# Reading an Antibody Interface on a WYL Domain Protein

Our target is a WYL domain-containing protein from Erysipelotrichales, and the sequence here may be just one of its domains. WYL domains are common in bacterial transcriptional regulators. The binder is an antibody Fv, one heavy and one light variable domain. Structures and outcomes alike are computed, not measured, so whether any of these designs really binds is unknown.

Target sequence: MQDIRKLDTSADALRNSFDPYAYSKTKMYMYSGEPVAVFLRCHKMILNDVIDQFGQEIILQETKDSDYFIARIYSTETGIMYYAMQYALYCEILEPSELRERVRNNLRKALSVYEKDKA

Starting binder, heavy and light chains: VH: QVQLVQSGGEVKKPGASVKVSCKASGYTLSGRSISWVRQAPGQGLEWMGWIFSLGGIAKYAQKVQGRVSMTIDTHTSTANMELRSLRSDDTAVYYCAKGLLFGVDVDDVDNEVVWGQGTTVTVSS VL: DVVMTQSPLSLPVTLGQPASISCRSSQSLLLGKNYNFLSWFQQRPGQSPRRLIYKASDRDSGVPDRFSGSGSGTDFTLKISRVEAEDVGVYYCMQDVRLPVTFGGGTKVEIK

Here is the predicted structure of the unmutated complex.
Amino acid sequence: MQDIRKLDTSADALRNSFDPYAYSKTKMYMYSGEPVAVFLRCHKMILNDVIDQFGQEIILQETKDSDYFIARIYSTETGIMYYAMQYALYCEILEPSELRERVRNNLRKALSVYEKDKA
Amino acid sequence: QVQLVQSGGEVKKPGASVKVSCKASGYTLSGRSISWVRQAPGQGLEWMGWIFSLGGIAKYAQKVQGRVSMTIDTHTSTANMELRSLRSDDTAVYYCAKGLLFGVDVDDVDNEVVWGQGTTVTVSS
Amino acid sequence: DVVMTQSPLSLPVTLGQPASISCRSSQSLLLGKNYNFLSWFQQRPGQSPRRLIYKASDRDSGVPDRFSGSGSGTDFTLKISRVEAEDVGVYYCMQDVRLPVTFGGGTKVEIK
């Protein structure tokens, strides 16, 4: 993990300060690629983590199931794919559908790693 | 029936603060969001910000950043917007609204937009 | 900020005739292939706004089918096929693709 307290700004006004939004943005841009809008369906158990990770332009929307919420976030495609794999039990990509399919296929492959005795 | 009922109009002097309340009925604010929009006399609509009831997250328009605070109290089903250091150009009708921000259109999402009736705030010396 | 520009600012219309309102954005409102984050609102005199259209072209529940929205990306149109007396008011487009949410300046529809 890179030293995330090292900001690109050199302005004296930012001396000795920690900006959590700049930190989050830096962490997300560790993965190459243009940010895209992503819609996630999340279990509320991960709410604080979703806000911590993607909070700069996050919009949250309620669902009929009170245990879940929908987040619209901006992330690189690589970043969100890793996030969705890490939180696969609690998080589903709804859009873009191409990313949703990539995660679904990766989860299938991951499962097969644990089931090769059946093959 | 879902309704948002706002507090009554107020007259304030420059430098004062105002707190506009927005009470939801027919629906809970837990897991929900409220937007605030204002409209100066004879002018268009201006978005002020948005707050989600969980996680303590709110986003404010830059023009009012530092002077505005938004809260949701889920026990009383009431959203509040406080605007401090009032100026004459803060004279407006202030609206609360649910569902204003469009999300993904899926089966389990409530896509209804409901506006409060508006609260007139007049700032004059 | 995304700048929303409406035209015309004032639109006098004869009852029963069509009306057309244009909205342009300074950047694309399209996310993915199908989601245009553009909504149209009507504000009748003395009333709160009411959403007519979301997703550029989807009518909200209870909105008469004489209202239609079209366009994608940066150029959008609201049409009223046959203007009725109750359609008098100010119409606003709104984007929520990026924060802050921004509105167009409004188009005042009047019966001439």
């Amino acid at each position: 993990m890179q030293d995330i307290r090292k900001l690109d700004t050199s302005a004296d006004a930012l001396r000795n300060s920690f900006d959590p939004y700049a930190y989050s943005k830096t962490k997300m841009y560790m993965y190459s690629g243009e940010p895209v809008a992503v819609f996630l369906r999340c279990h509320k158990m991960i709410l604080n983590d979703v806000i911590d990770q993607f909070g700069q332009e996050i919009i949250l929307q309620e669902t009929k199931d009170s245990d879940y919420f929908i987040a619209r976030i901006y992330s690189t495609e690589t970043g969100i794919m890793y996030y969705a794999m890490q939180y696969a039990l609690y998080c589903e990509i709804l859009e873009p559908s191409e990313l949703r399919e990539r995660v679904r296929n990766n989860l299938r492959k991951a499962l097969s790693v644990y089931e090769k005795d059946k093959a | 029936q879902v309704q948002l009922v706002q507090s009554g109009g107020e007259v304030k002097k420059p430098g004062a603060s105002v707190k506009v309340s927005c009470k939801a009925s027919g629906y809970t604010l837990s897991g929900r969001s409220i937007s605030w929009v204002r409209q100066a006399p004879g002018q268009g609509l201006e978005w002020m910000g948005w707050i989600f009831s969980l996680g303590g997250i709110a986003k404010y328009a830059q023009k009012v950043q530092g002077r505005v605070s938004m809260t949701i109290d889920t026990h009383t089903s009431t959203a509040n917007m406080e605007l401090r250091s009032l100026r004459s150009d803060d004279t407006a009708v202030y609206y609360c609204a649910k569902g204003l921000l469009f999300g993904v259109d899926v089966d389990d999402v409530d896509n209804e937009v409901v506006w409060g009736q508006g609260t007139t705030v007049t700032v004059s010396s | 900020d995304v700048v929303m520009t409406q035209s015309p600012l004032s639109l006098p219309v004869t009852l029963g005739q069509p009306a057309s309102i244009s909205c342009r954005s300074s950047q694309s409102l399209l996310l993915g292939k199908n989601y245009n984050f553009l909504s149209w609102f009507q504000q009748r005199p003395g009333q709160s706004p009411r959403r007519l259209i979301y997703k550029a072209s989807d009518r909200d529940s209870g909105v008469p089918d004489r209202f239609s929205g079209s366009g994608s990306g940066t150029d959008f149109t609201l049409k009223i096929s046959r203007v009725e007396a109750e359609d008098v008011g100010v119409y606003y487009c709104m984007q929520d693709v990026r924060l802050p949410v921004t509105f167009g300046g409004g188009t005042k529809v009047e019966i001439k």

Numbering simply runs along each chain, without an antibody numbering scheme.

## The site and the starting contacts

The target offers a greasy strand surface, with F39, I59, L60, I70 and L94, ringed by charge: E57, E62, E95 and E98 on the acidic side, R41, K44, K64 and R72 on the basic side. In the starting model, heavy W50 and F52 cover I59, L60 and Q61, while heavy R32 pairs with E62. Heavy D108 pairs with R41. On the light chain, F37 lies against F39 and R72, and R98 pairs with E57.

## Heavy CDR-H3 and CDR-H1

Trial 1 is heavy D108→Q. Versus the working design, the mutation is predicted to bind equally well. D108 has a salt bridge to target R41, touches T63 and pairs backbone to backbone with K64. Q108 gives up the charge but keeps a hydrogen bond to R41, along with the other two contacts, which may be why little changes. The working design stays as it was.

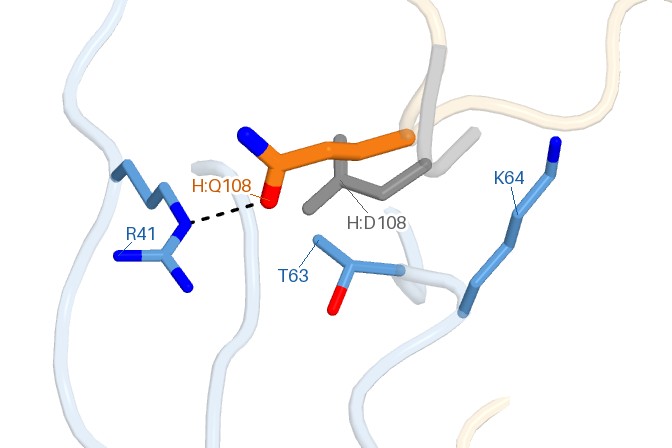
Heavy D108→Q, old side chain gray, new one orange, with target R41, T63 and K64 in blue. Here and below, any dashes link polar atoms that lie close in one sampled model; the discussion ignores those that don't recur across predictions.

Trial 2 is V106→S, also in heavy CDR-H3. In the binder, it is predicted to leave binding to the target as is. V106 only grazes I70, and S106 has no lasting contact at all. Little was at stake in this side chain, it seems, and neighboring V104 now reaches I70. The mutation is not carried forward.

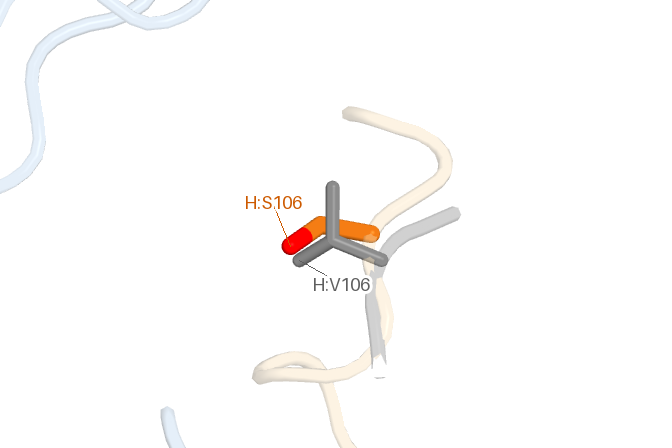
Heavy V106→S, with the old binder laid onto the new pose and no target residue close enough to be drawn.

Trial 3 evaluates heavy Y27→R, in CDR-H1. This binder is predicted to bind as strongly as the working design. Neither side chain holds a steady contact. Arginine could in principle attract acidic E62, but the model shows no such pairing. We keep Y27.

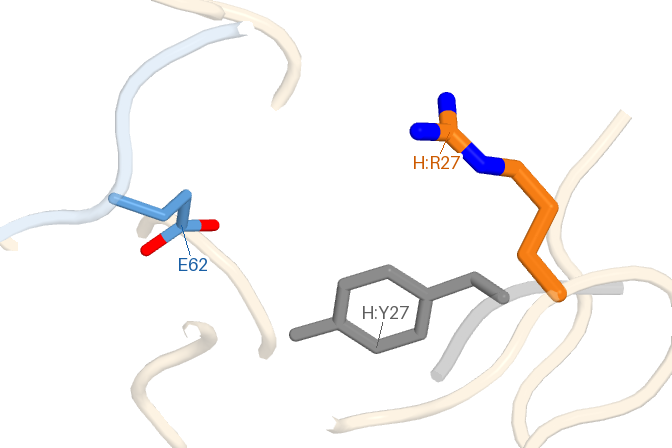
Heavy Y27→R, with target E62.

Trial 4 is heavy R32→L. Versus the working design, it is predicted to bind better. That may surprise you, because R32 has a salt bridge to E62 and L32 merely brushes that residue. Nearby, though, S30 now hydrogen-bonds to the backbone of T63 and rests on S66, and the backbone of S33 bonds to E62. The likely reading is that these loop contacts outweigh the lost charge pair. L32 enters the working design.

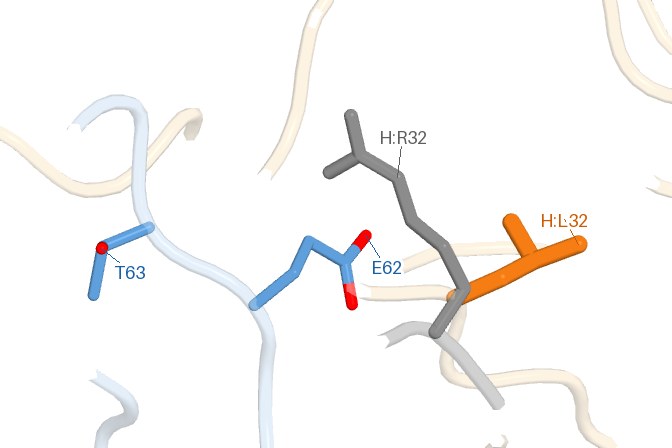
Heavy R32→L, with target E62 and T63.

## Several loops together

Trial 5 combines heavy G31→K/G55→F/K59→R with light Y35→F. In the binder, the set is predicted to weaken binding to the target by a large margin. Locally it looks respectable: K31 reaches E62 and the backbone of T63, F55 covers L47, R59 keeps one of K59's two backbone bonds, and F35 still lies on F39. But the whole pose shifts, and S30 loses T63 and S66 while F52 loses F69. We can't say which mutation is to blame. None is kept.

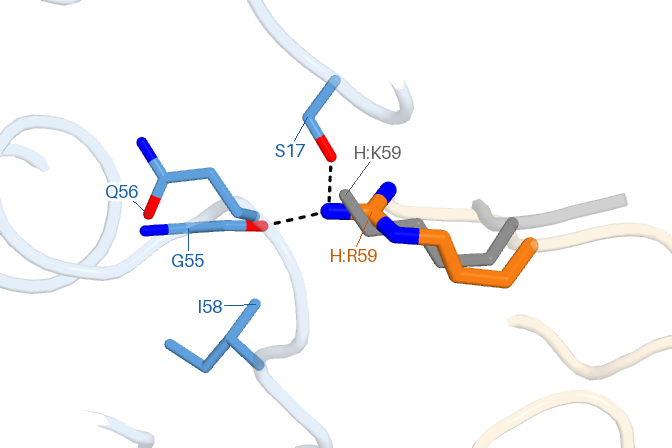
Heavy K59→R, with target S17, G55, Q56 and I58.

Trial 6 evaluates heavy S30→K/L32→R/F102→Q with light V97→L. This binder is predicted to bind far more weakly than the working design. R32 recovers its salt bridge to E62, and L97 gains A37. Against that, K30 loses every contact S30 had, and F102, which covers F39, I59, L60, I70 and more, gives way to a glutamine holding R72 only through its backbone. Swapping an aromatic ring for a polar chain on a greasy surface is a plausible cost, but the pose moves too, and the four changes aren't separated. The working design stands.

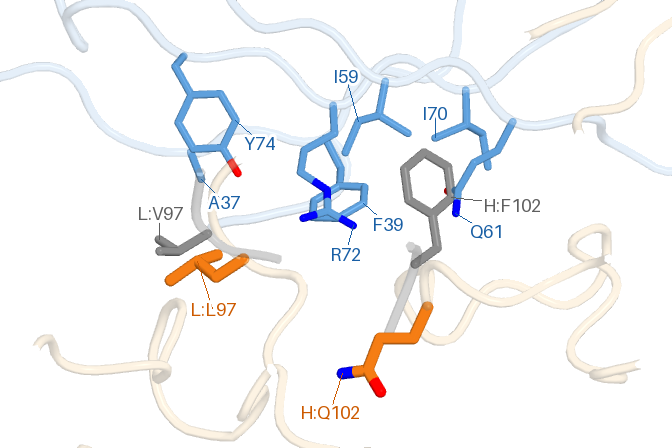
Heavy F102→Q and light V97→L, with target A37, F39, I59, Q61, I70, R72 and Y74.

Trial 7 is heavy G31→N/G99→T/L101→Y/G103→E. Versus the working design, the set is predicted to bind better. N31 hydrogen-bonds to the backbone of S66, where G31 only grazed E62. Y101 stays on I59, as L101 did, while T99 and E103 scarcely meet Q61. Elsewhere, Y27 bonds to E62 and W50 gains I58, though S30 loses its T63 bond. The added polar contacts may help, but the credit belongs to the group. All four mutations are carried forward.

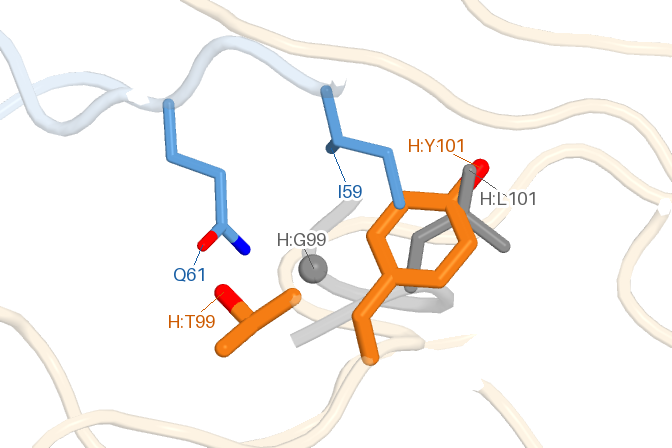
Heavy L101→Y and G99→T, with target I59 and Q61.

## CDR-H2 and its surroundings

Trial 8 is heavy F52→M. In the binder, this CDR-H2 mutation is predicted to weaken binding to the target severely. F52 spans L60, Q61, E62 and F69; M52 keeps only L60 and Q61. S33 also drops its bonds to L60 and E62. Methionine is greasy but has no aromatic ring, and that may matter beside F69. F52 stays.

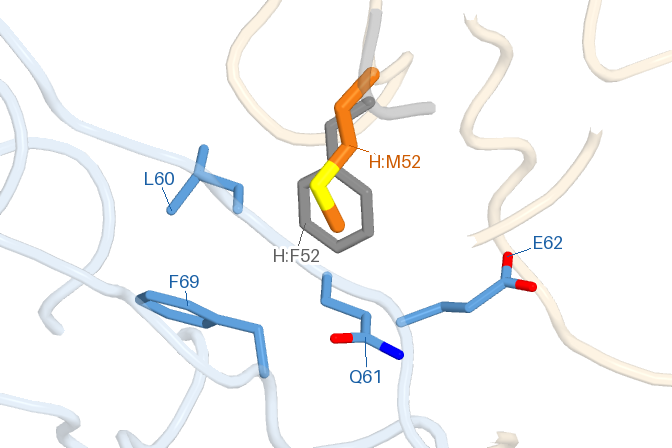
Heavy F52→M, with target L60, Q61, E62 and F69.

Trial 9 evaluates heavy K59→F. This binder is predicted to bind as strongly as the working design. K59 bonds to the backbone of G55 and touches I58; F59 instead lies against Q56 and E57. One modest set of contacts seems to replace another. K59 remains.

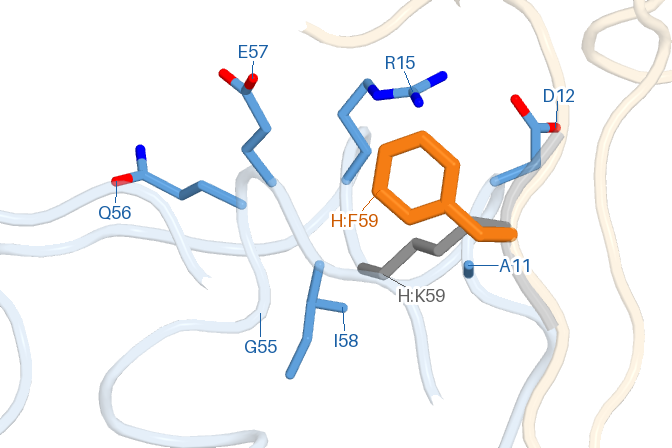
Heavy K59→F, with the old binder laid onto the new pose and target A11, D12, R15, G55, Q56, E57 and I58.

Trial 10 is heavy S30→D. Versus the working design, it is predicted to bind equally well. S30 now only grazes S66, whereas D30 hydrogen-bonds to it. One extra polar contact at this spot apparently adds little. S30 is retained.

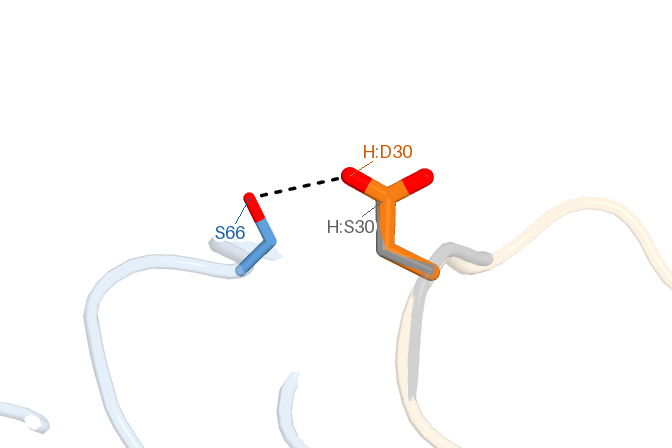
Heavy S30→D, with target S66.

Trial 11 returns to position 52 with heavy F52→A. In the binder, this mutation is predicted to weaken binding to the target. A52 barely meets L60, and the contacts with Q61, E62 and F69 vanish. Like methionine, alanine lacks the ring. The predicted loss is smaller than methionine's, however, and the contacts don't explain that order. F52 stays again.

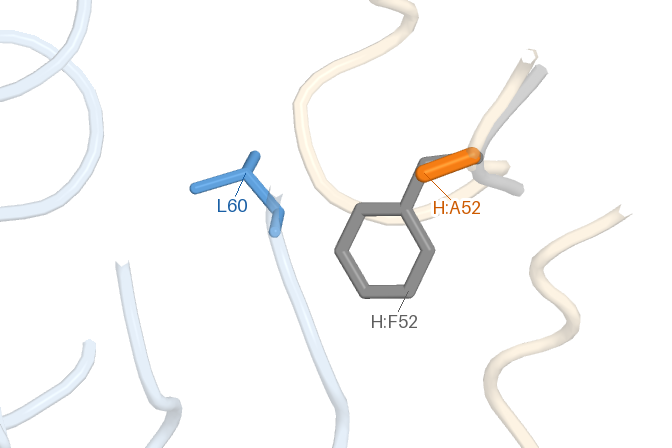
Heavy F52→A, with the old binder laid onto the new pose and target L60.

Trial 12 evaluates heavy S33→T/V106→L/D107→E with light D96→G. This binder is predicted to bind as strongly as the working design. T33 keeps the contacts of S33 and adds a bond to E62, L106 stays on L94, and both E107 and G96 preserve their backbone bonds, to K64 and R72. These are gentle swaps, and the main contacts survive. The set is not adopted.

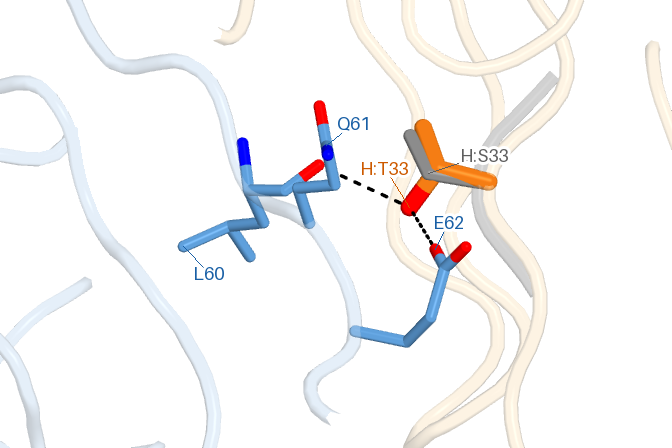
Heavy S33→T, with target L60, Q61 and E62.

## Heavy position 104

Trial 13 is heavy V104→P. Versus the working design, it is predicted to bind better. Both side chains rest on F39 and L94, so the contacts don't explain the gain. Proline does make a backbone stiffer, which might steady the loop, but that is a guess. P104 joins the working design.

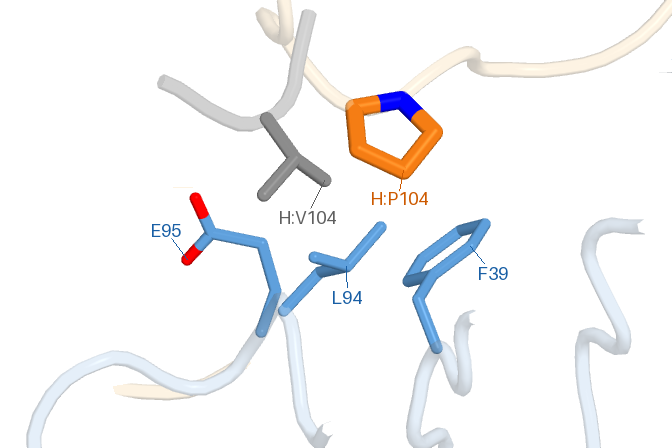
Heavy V104→P, with target F39, L94 and E95.

Trial 14 is heavy P104→F. In the binder, this mutation is predicted to weaken binding to the target. F104 keeps F39 and L94 and even adds E95, so counting contacts would mislead us. The larger ring may fit less comfortably here. P104 stays.

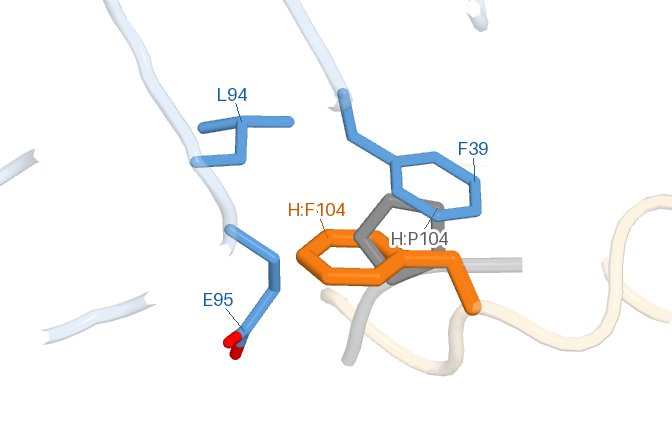
Heavy P104→F, with target F39, L94 and E95.

## The final design

The overall best is the design from trial 13, carrying heavy G31→N/R32→L/G99→T/L101→Y/G103→E/V104→P. It is predicted to bind far better than the start.

Final binder, heavy and light chains: VH: QVQLVQSGGEVKKPGASVKVSCKASGYTLSNLSISWVRQAPGQGLEWMGWIFSLGGIAKYAQKVQGRVSMTIDTHTSTANMELRSLRSDDTAVYYCAKTLYFEPDVDDVDNEVVWGQGTTVTVSS VL: DVVMTQSPLSLPVTLGQPASISCRSSQSLLLGKNYNFLSWFQQRPGQSPRRLIYKASDRDSGVPDRFSGSGSGTDFTLKISRVEAEDVGVYYCMQDVRLPVTFGGGTKVEIK

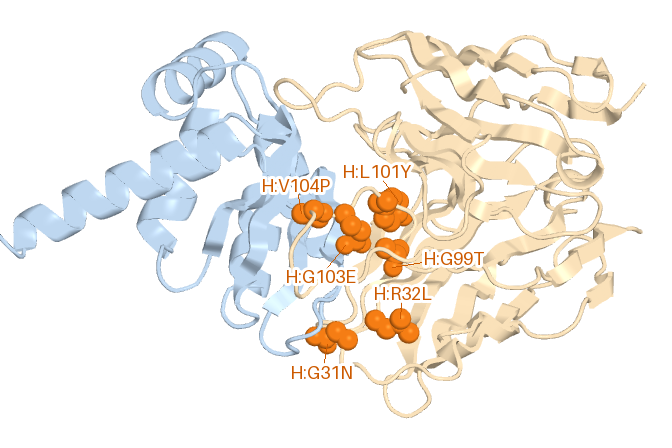
The whole final complex, target pale blue and binder pale orange, with side chains that differ from the start as orange spheres.

## What this target wants from a binder

The predictions favor an aromatic side chain at heavy 52, over L60 and F69; methionine and alanine both lose there. Heavy 102 probably also wants its phenylalanine against the greasy strands, though glutamine was tried only in a group. At heavy 104, compact proline beats both valine and phenylalanine.

Around E62, the obvious charge pair is not the favored answer: leucine beats arginine at heavy 32, while the polar contacts of the surrounding loop do the work. Asparagine at 31, threonine at 99, tyrosine at 101 and glutamate at 103 are favored as a set, with their separate worth unknown.

Other positions are forgiving. Heavy 108 accepts aspartate or glutamine facing R41, 59 accepts lysine or phenylalanine, 30 accepts serine or aspartate, and 106 accepts valine or serine. Light 96 appears to tolerate glycine, since its backbone makes the bond to R72. Light R98 pairs with E57 in the final model, but no trial tests it.

What to avoid, then, is trimming the aromatic at 52, crowding 104, or trusting a new contact by itself. Be wary, too, of large bundled changes that shift the pose.